A binder for this site on a tetracyclin repressor-like C-terminal domain-containing protein from Actinomycetes faces a mixed surface. Aromatic and aliphatic side chains lie among acidic and basic ones, mostly on helices, so covering nonpolar patches risks taking water away from nearby charges.

Target sequence: MHHYFGSKDKLFLAAIQAPADPGDFLPEVLAGGRDDLGRNVVRMLLRVWDGPMRPAALALVRSAVTNEWSARLLREFLVSQVLRRVVGTLDMPAREREIRGSLAASQLIGLVVGRYVLKLEPLVSASPDWLAATVGPNVQRYLTGPIELPEP

Starting minibinder, 80 residues: SERERLLKLINEDYEEVDEEIEKTKKKLKGSEADKQQIKDQITAAYPVAYQKYREPIKAGLITKEDIVNIFSKLKDFLEN

This is the structural model for those sequences.
């Protein structure tokens, strides 16, 4: 390990040290109940991206734009392993949960790209609390609010 | 056993990752940007695998170290 990646390779070290289950934050996401999901999901996202996992998270996002196989991995990660667990607490048909989770994921990806990749100054300088309060309601609408579902 | 079944699945995941990185490497010319792309693919494979197997890990059937050991050969793409 030391020779190949070296102890200086922060990106690889962060990937090895990544928690097996980021759902360790799930109790905090669910603490306020159904009506606080949007705000709390944004808070959880920002804690991950502002913490030691940022290099590994960036590697995942960058790899997803390079080829279809890598994009499929990010999709599986977001849908199967993260968002399904949040929307799984909602009492609605499975098709609706998948649609709502995907819409929420698109908003979260946009926030990540804007703040951490494009580094849009207002988003970079914004506090996590302000972002959760401001972006969270949009995420909340996708998860539990009024939308028109597409026909089957 | 359940552990043996899981280790076999992790090895199959490793083989898929290895094949996809090999395809990527064949398209690249070896620039620093190209090496970063390979590095990103290797790096991303670990947290994705950890998430996929999070329940067996929590149950003590396998460990993150089992995944690290199986995936360790991916590093060869960055040497030579």

All structures and binding effects described here are computed predictions, not experimental measurements. Each candidate edits the binder and is compared with the best design so far, initially the starting sequence.

The first candidate, D40M with A44V, leaves predicted binding about the same. In a different pose, binder M40 gives up the aspartate's salt bridge to target R62 and lies against target M53, A56, A57 and L60. Binder V44 keeps alanine's contact with target L60 and adds L73 and F77. The added nonpolar contact may offset the lost charge pair. Neither edit is kept.

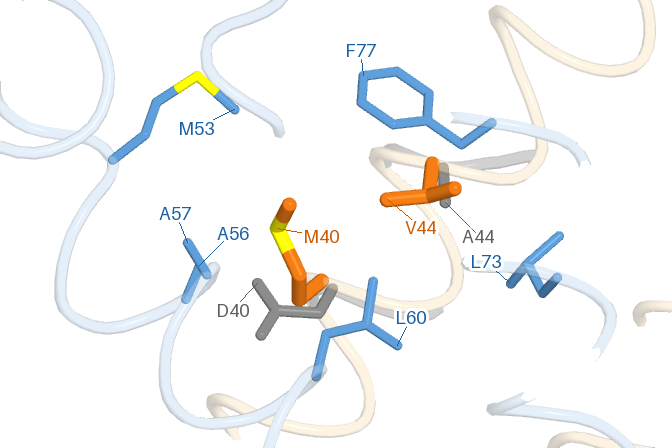
D40M and A44V near target M53, L60 and F77, with the old binder laid onto the new pose (old side chains gray, new ones orange, target residues blue). The close-ups each come from a single predicted structure, whose polar contacts are dashed; a bond that most other predictions lack is treated as absent in the text.

With E16W and K64E, predicted binding is weaker. Binder E16 had hydrogen-bonded to target W69 and paired with target R72, while binder K64 had donated a hydrogen bond to the backbone of target A18. Neither replacement can play the same role, a plausible cost, although the candidate has no reliable pose to inspect.

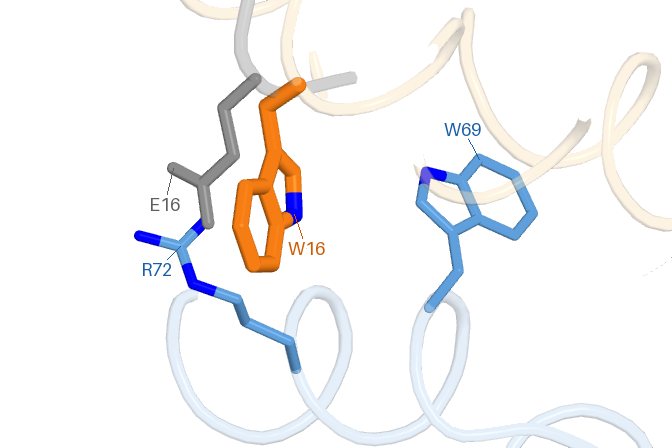
E16W with target W69 and R72.

Combining V17M and L78T underperforms in silico. Binder V17 had rested against target W69, whereas binder L78 had no lasting target contact. Methionine may be too long beside the indole ring, or threonine may destabilize the binder's third helix, but the binding geometry is too uncertain to tell.

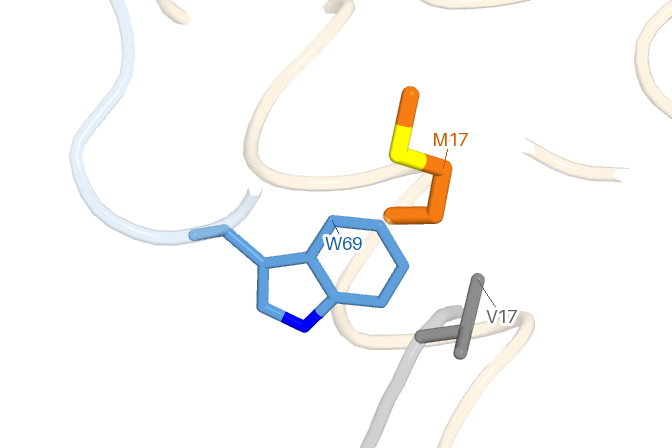
V17M beside target W69.

For E20D with Y50I, the predicted effect is negative. Binder E20 had leaned on target W69, and binder Y50 had both touched target I16 and hydrogen-bonded to its backbone. No dependable pose emerges, but aspartate's shorter reach and isoleucine's lack of a hydroxyl could each matter.

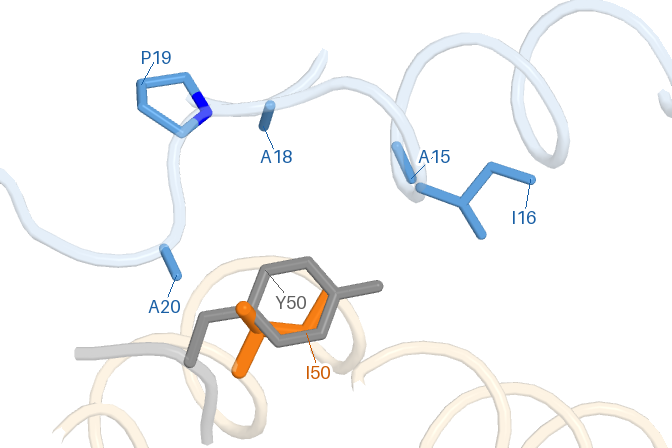
Y50I with target A15, I16 and P19.

E16F together with Q36I scores below the starting design. Phenylalanine cannot reproduce the glutamate's polar bonds to target W69 and R72, while binder Q36 had only grazed target L11 and R62. That makes binder position 16 the likelier cause, though the candidate cannot be placed with confidence.

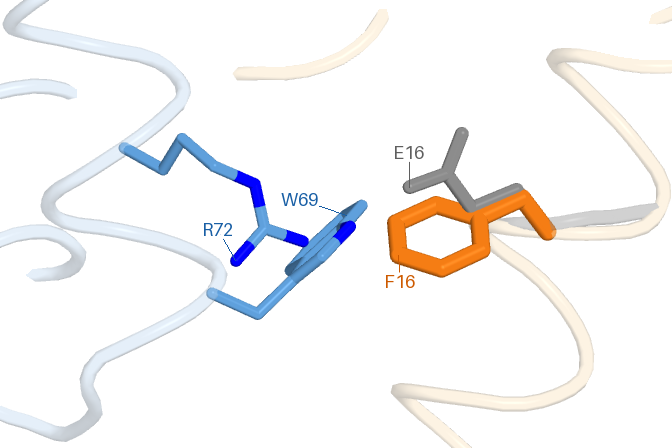
E16F near target W69 and R72, with the variant laid onto the earlier pose.

R54I and F77K have a roughly neutral predicted effect. Binder I54 still touches target D21, losing the arginine's salt bridge to it but also the likely repulsion from target R85, changes that may cancel. Binder position 77 stays off the interface, and binder Y50 moves from target I16 to P19. The starting design is retained.

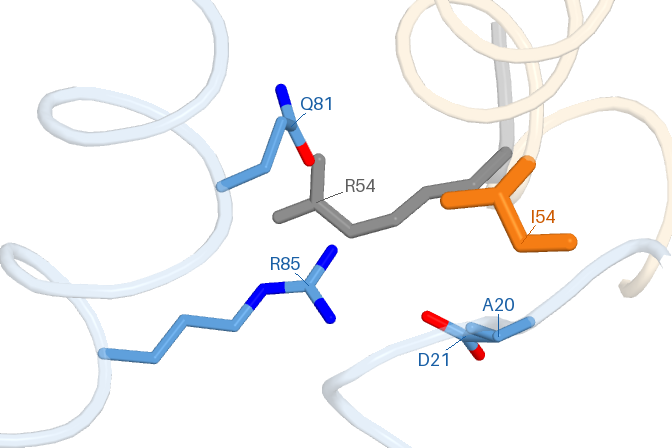
R54I among target D21, Q81 and R85.

Under E20L and K75Y, the modelled interaction gets much weaker. Binder E20 had lain against target W69, and binder K75 against target Y4 and F5. Leucine and tyrosine look like reasonable partners for aromatic rings, and without a trustworthy pose the contacts do not explain so large a loss.

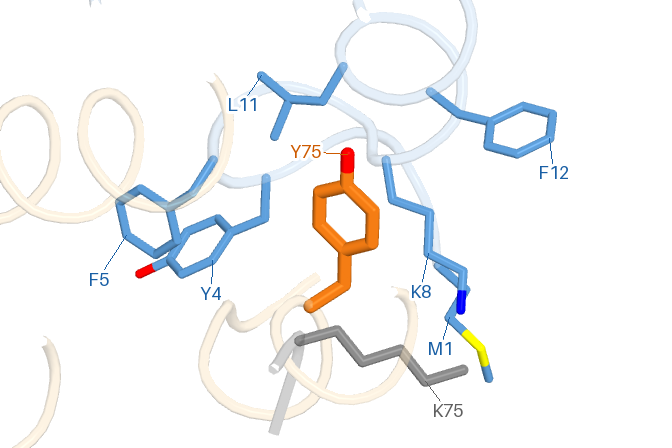
K75Y with target Y4, F5, K8 and F12.

The candidate carrying E16K and Q37N underperforms in silico. Lysine puts a positive charge where glutamate had paired with target R72, and asparagine shortens a side chain that had reached target T66. The pose is unresolved. Every tested replacement of binder E16 accompanies a decline, suggesting that the acid matters, although none is tested alone.

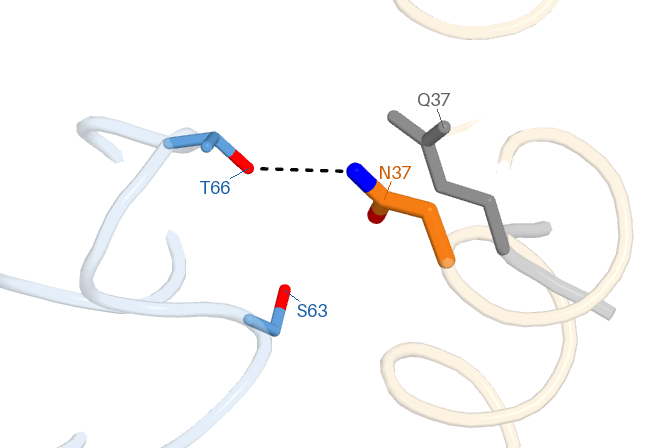
Q37N near target S63 and T66.

With V17A and P47F, predicted binding is much stronger. Binder P47 had only brushed target A15 and F77; in a shifted pose, F47 nestles among target M53, A56, A57, L60 and F77. The ring plausibly fills a hydrophobic hollow, and removing proline may also regularize the binder's second helix. Binder A17 retains contact with target W69. The two contributions cannot be separated, and both edits are carried forward in the best design so far.

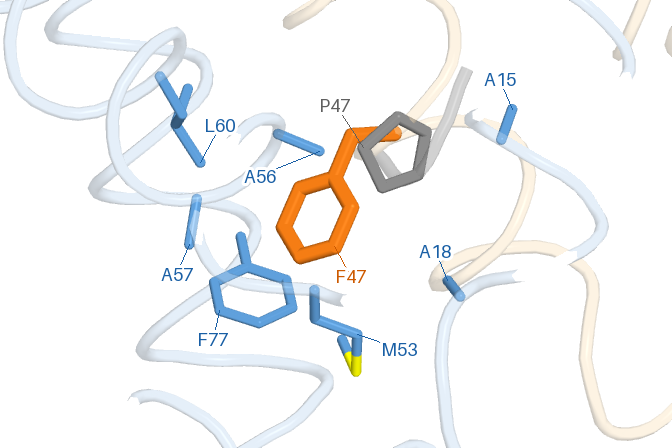
P47F with target M53, A56, A57, L60 and F77.

Adding E20L and K39F has a strongly negative predicted effect. Binder L20 still meets target W69, and binder F39 reaches target K8, L11 and F12, where the lysine had no persistent partner in the preceding pose. Binder E16 exchanges its hydrogen bond to target W69 for a salt bridge with R72. These contacts hardly account for the drop, but both candidates containing E20L fare very poorly, casting suspicion on that edit.

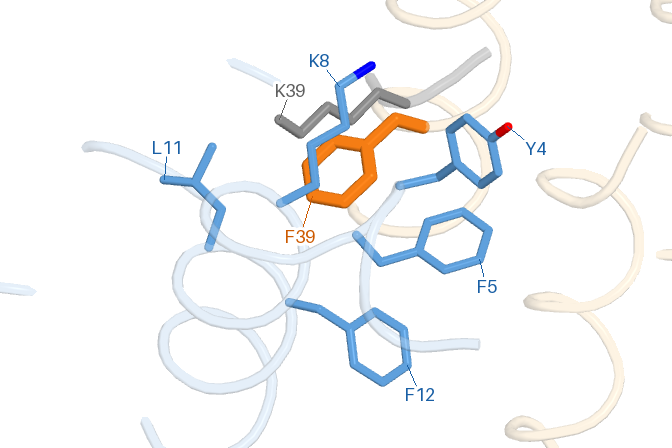
K39F near target K8, L11 and F12.

A45D with E55Y scores below the best design so far. Binder D45 hydrogen-bonds to target W69, which alanine had scarcely reached, while binder E16 loses its bond to that ring and binder A17 loses contact with it. Binder Y55 replaces a salt bridge to target R85 with a hydrogen bond. The new bonds may be worth less than the interactions they displace.

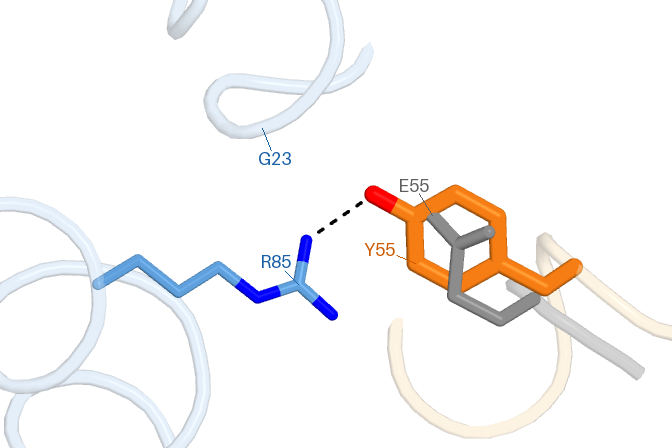
E55Y with target G23 and R85.

Q51H and S72E leave the modelled interaction essentially unchanged. Binder H51 preserves glutamine's contacts with target D21 and F77, adding a hydrogen bond to D21 and contact with target M53. Neither serine nor glutamate at binder position 72 engages the target consistently. The extra contacts bring no evident benefit, and the edits are dropped.

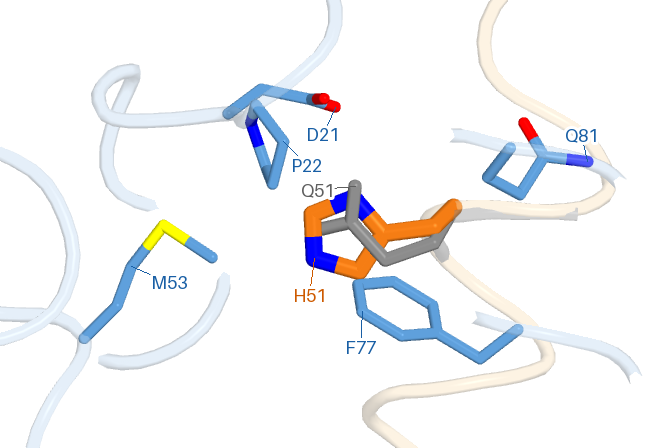
Q51H among target D21, M53 and F77.

A44V paired with K75L outperforms the best design so far in silico. As the pose shifts, binder V44 extends alanine's contact with target L60 to S70, L73 and L74. Binder L75 settles against target F5 and L13, where the lysine had no longer held a steady contact. Both edits plausibly bury more nonpolar surface, and both are kept. A44V brought no net gain alongside D40M, so any benefit from it may depend on context.

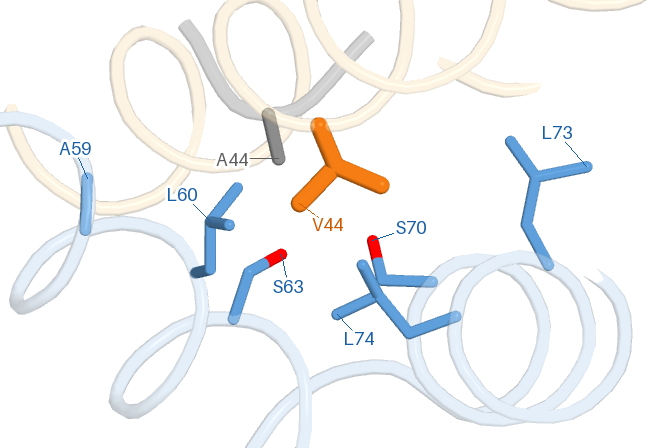
A44V with target L60, S70, L73 and L74.

After E20T and Y46A, predicted binding is weaker. Binder T20 maintains contact with target W69, but binder A46 loses the tyrosine's hold on target L13 and I16. Uncovering this aliphatic patch is a likely cost, though the loss of binder E20 may contribute.

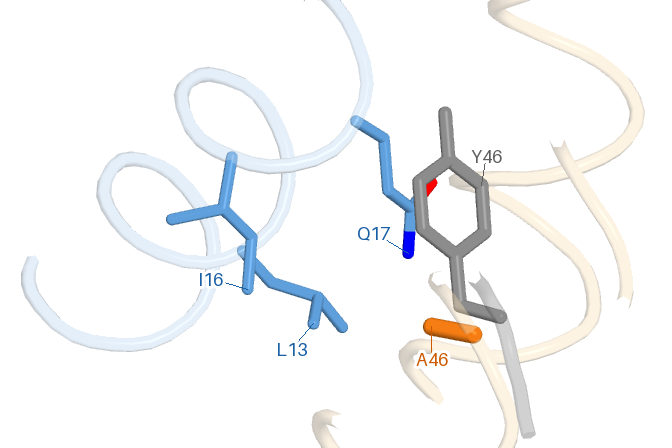
Y46A near target L13, I16 and Q17.

Q37E with Q41L scores about level with the best design so far. Binder position 37 still only skims target T66, and binder L41 touches target N67 and W69 as glutamine did. The pose shifts, with binder E20 replacing T24 as a hydrogen-bond partner of target N67. Gains and losses appear to balance, and neither edit is adopted.

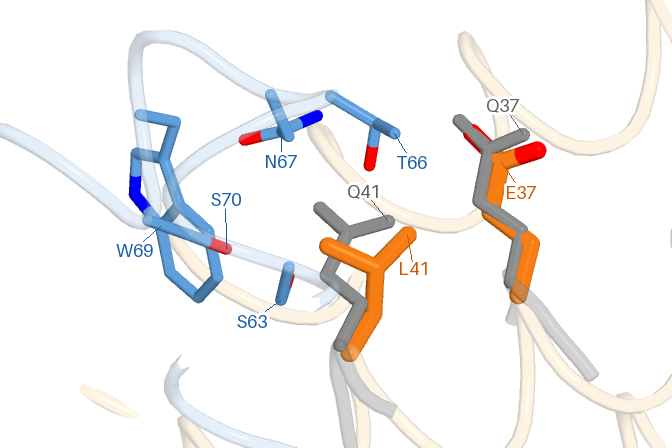
Q41L and Q37E with target T66, N67 and W69.

F47Y and Q51D produce little change in predicted binding. In a shifted pose, binder Y47 leaves target M53, L60 and F77, touching target A56 and hydrogen-bonding to the backbone of A15. Binder D51 trades glutamine's contacts with target D21 and F77 for target L78, perhaps because the two aspartates repel. The rearrangement seems tolerated but is not carried forward.

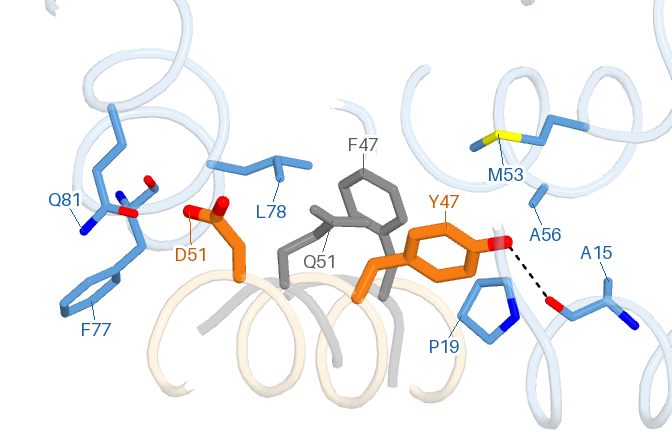
F47Y and Q51D among target A15, A56, F77 and L78.

The best design overall carries V17A, A44V, P47F and K75L. It scores far above the start, and its interface is predicted with confidence.

Final sequence: SERERLLKLINEDYEEADEEIEKTKKKLKGSEADKQQIKDQITVAYFVAYQKYREPIKAGLITKEDIVNIFSKLLDFLEN

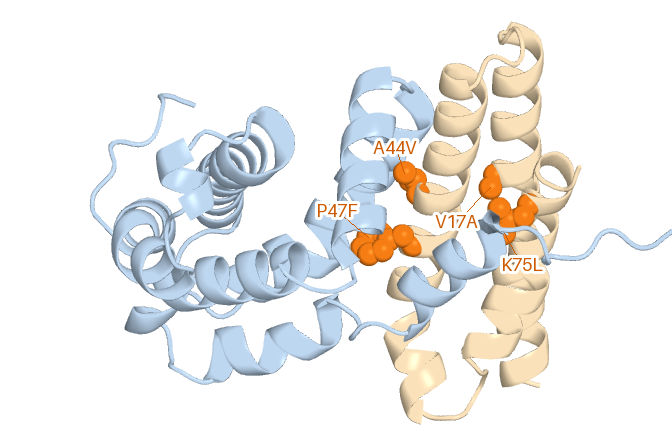
The final complex, with the target pale blue, the binder pale orange and side chains that differ from the start as orange spheres.

The predictions favor a nonpolar core on the binder's second helix: an aromatic ring at position 47 against target M53, L60 and F77, a compact branched side chain at 44 against target L60, L73 and L74, and tyrosine at 46 over target L13 and I16. On the flanking helices, they favor a small residue at binder position 17 beside target W69 and leucine at 75 against target F5 and L13. Because the edits come in pairs, these individual preferences remain inferences.

Around that core, the favored design keeps binder E16 and E20 at target W69, with salt bridges from binder K39, D40 and K58 to target D9, R62 and D24, respectively. The predictions argue against replacing either glutamate, especially with leucine at 20, against trimming binder Y46, and against combining an acid at 45 with the loss of one at 55. Added contacts alone do not reliably strengthen predicted binding.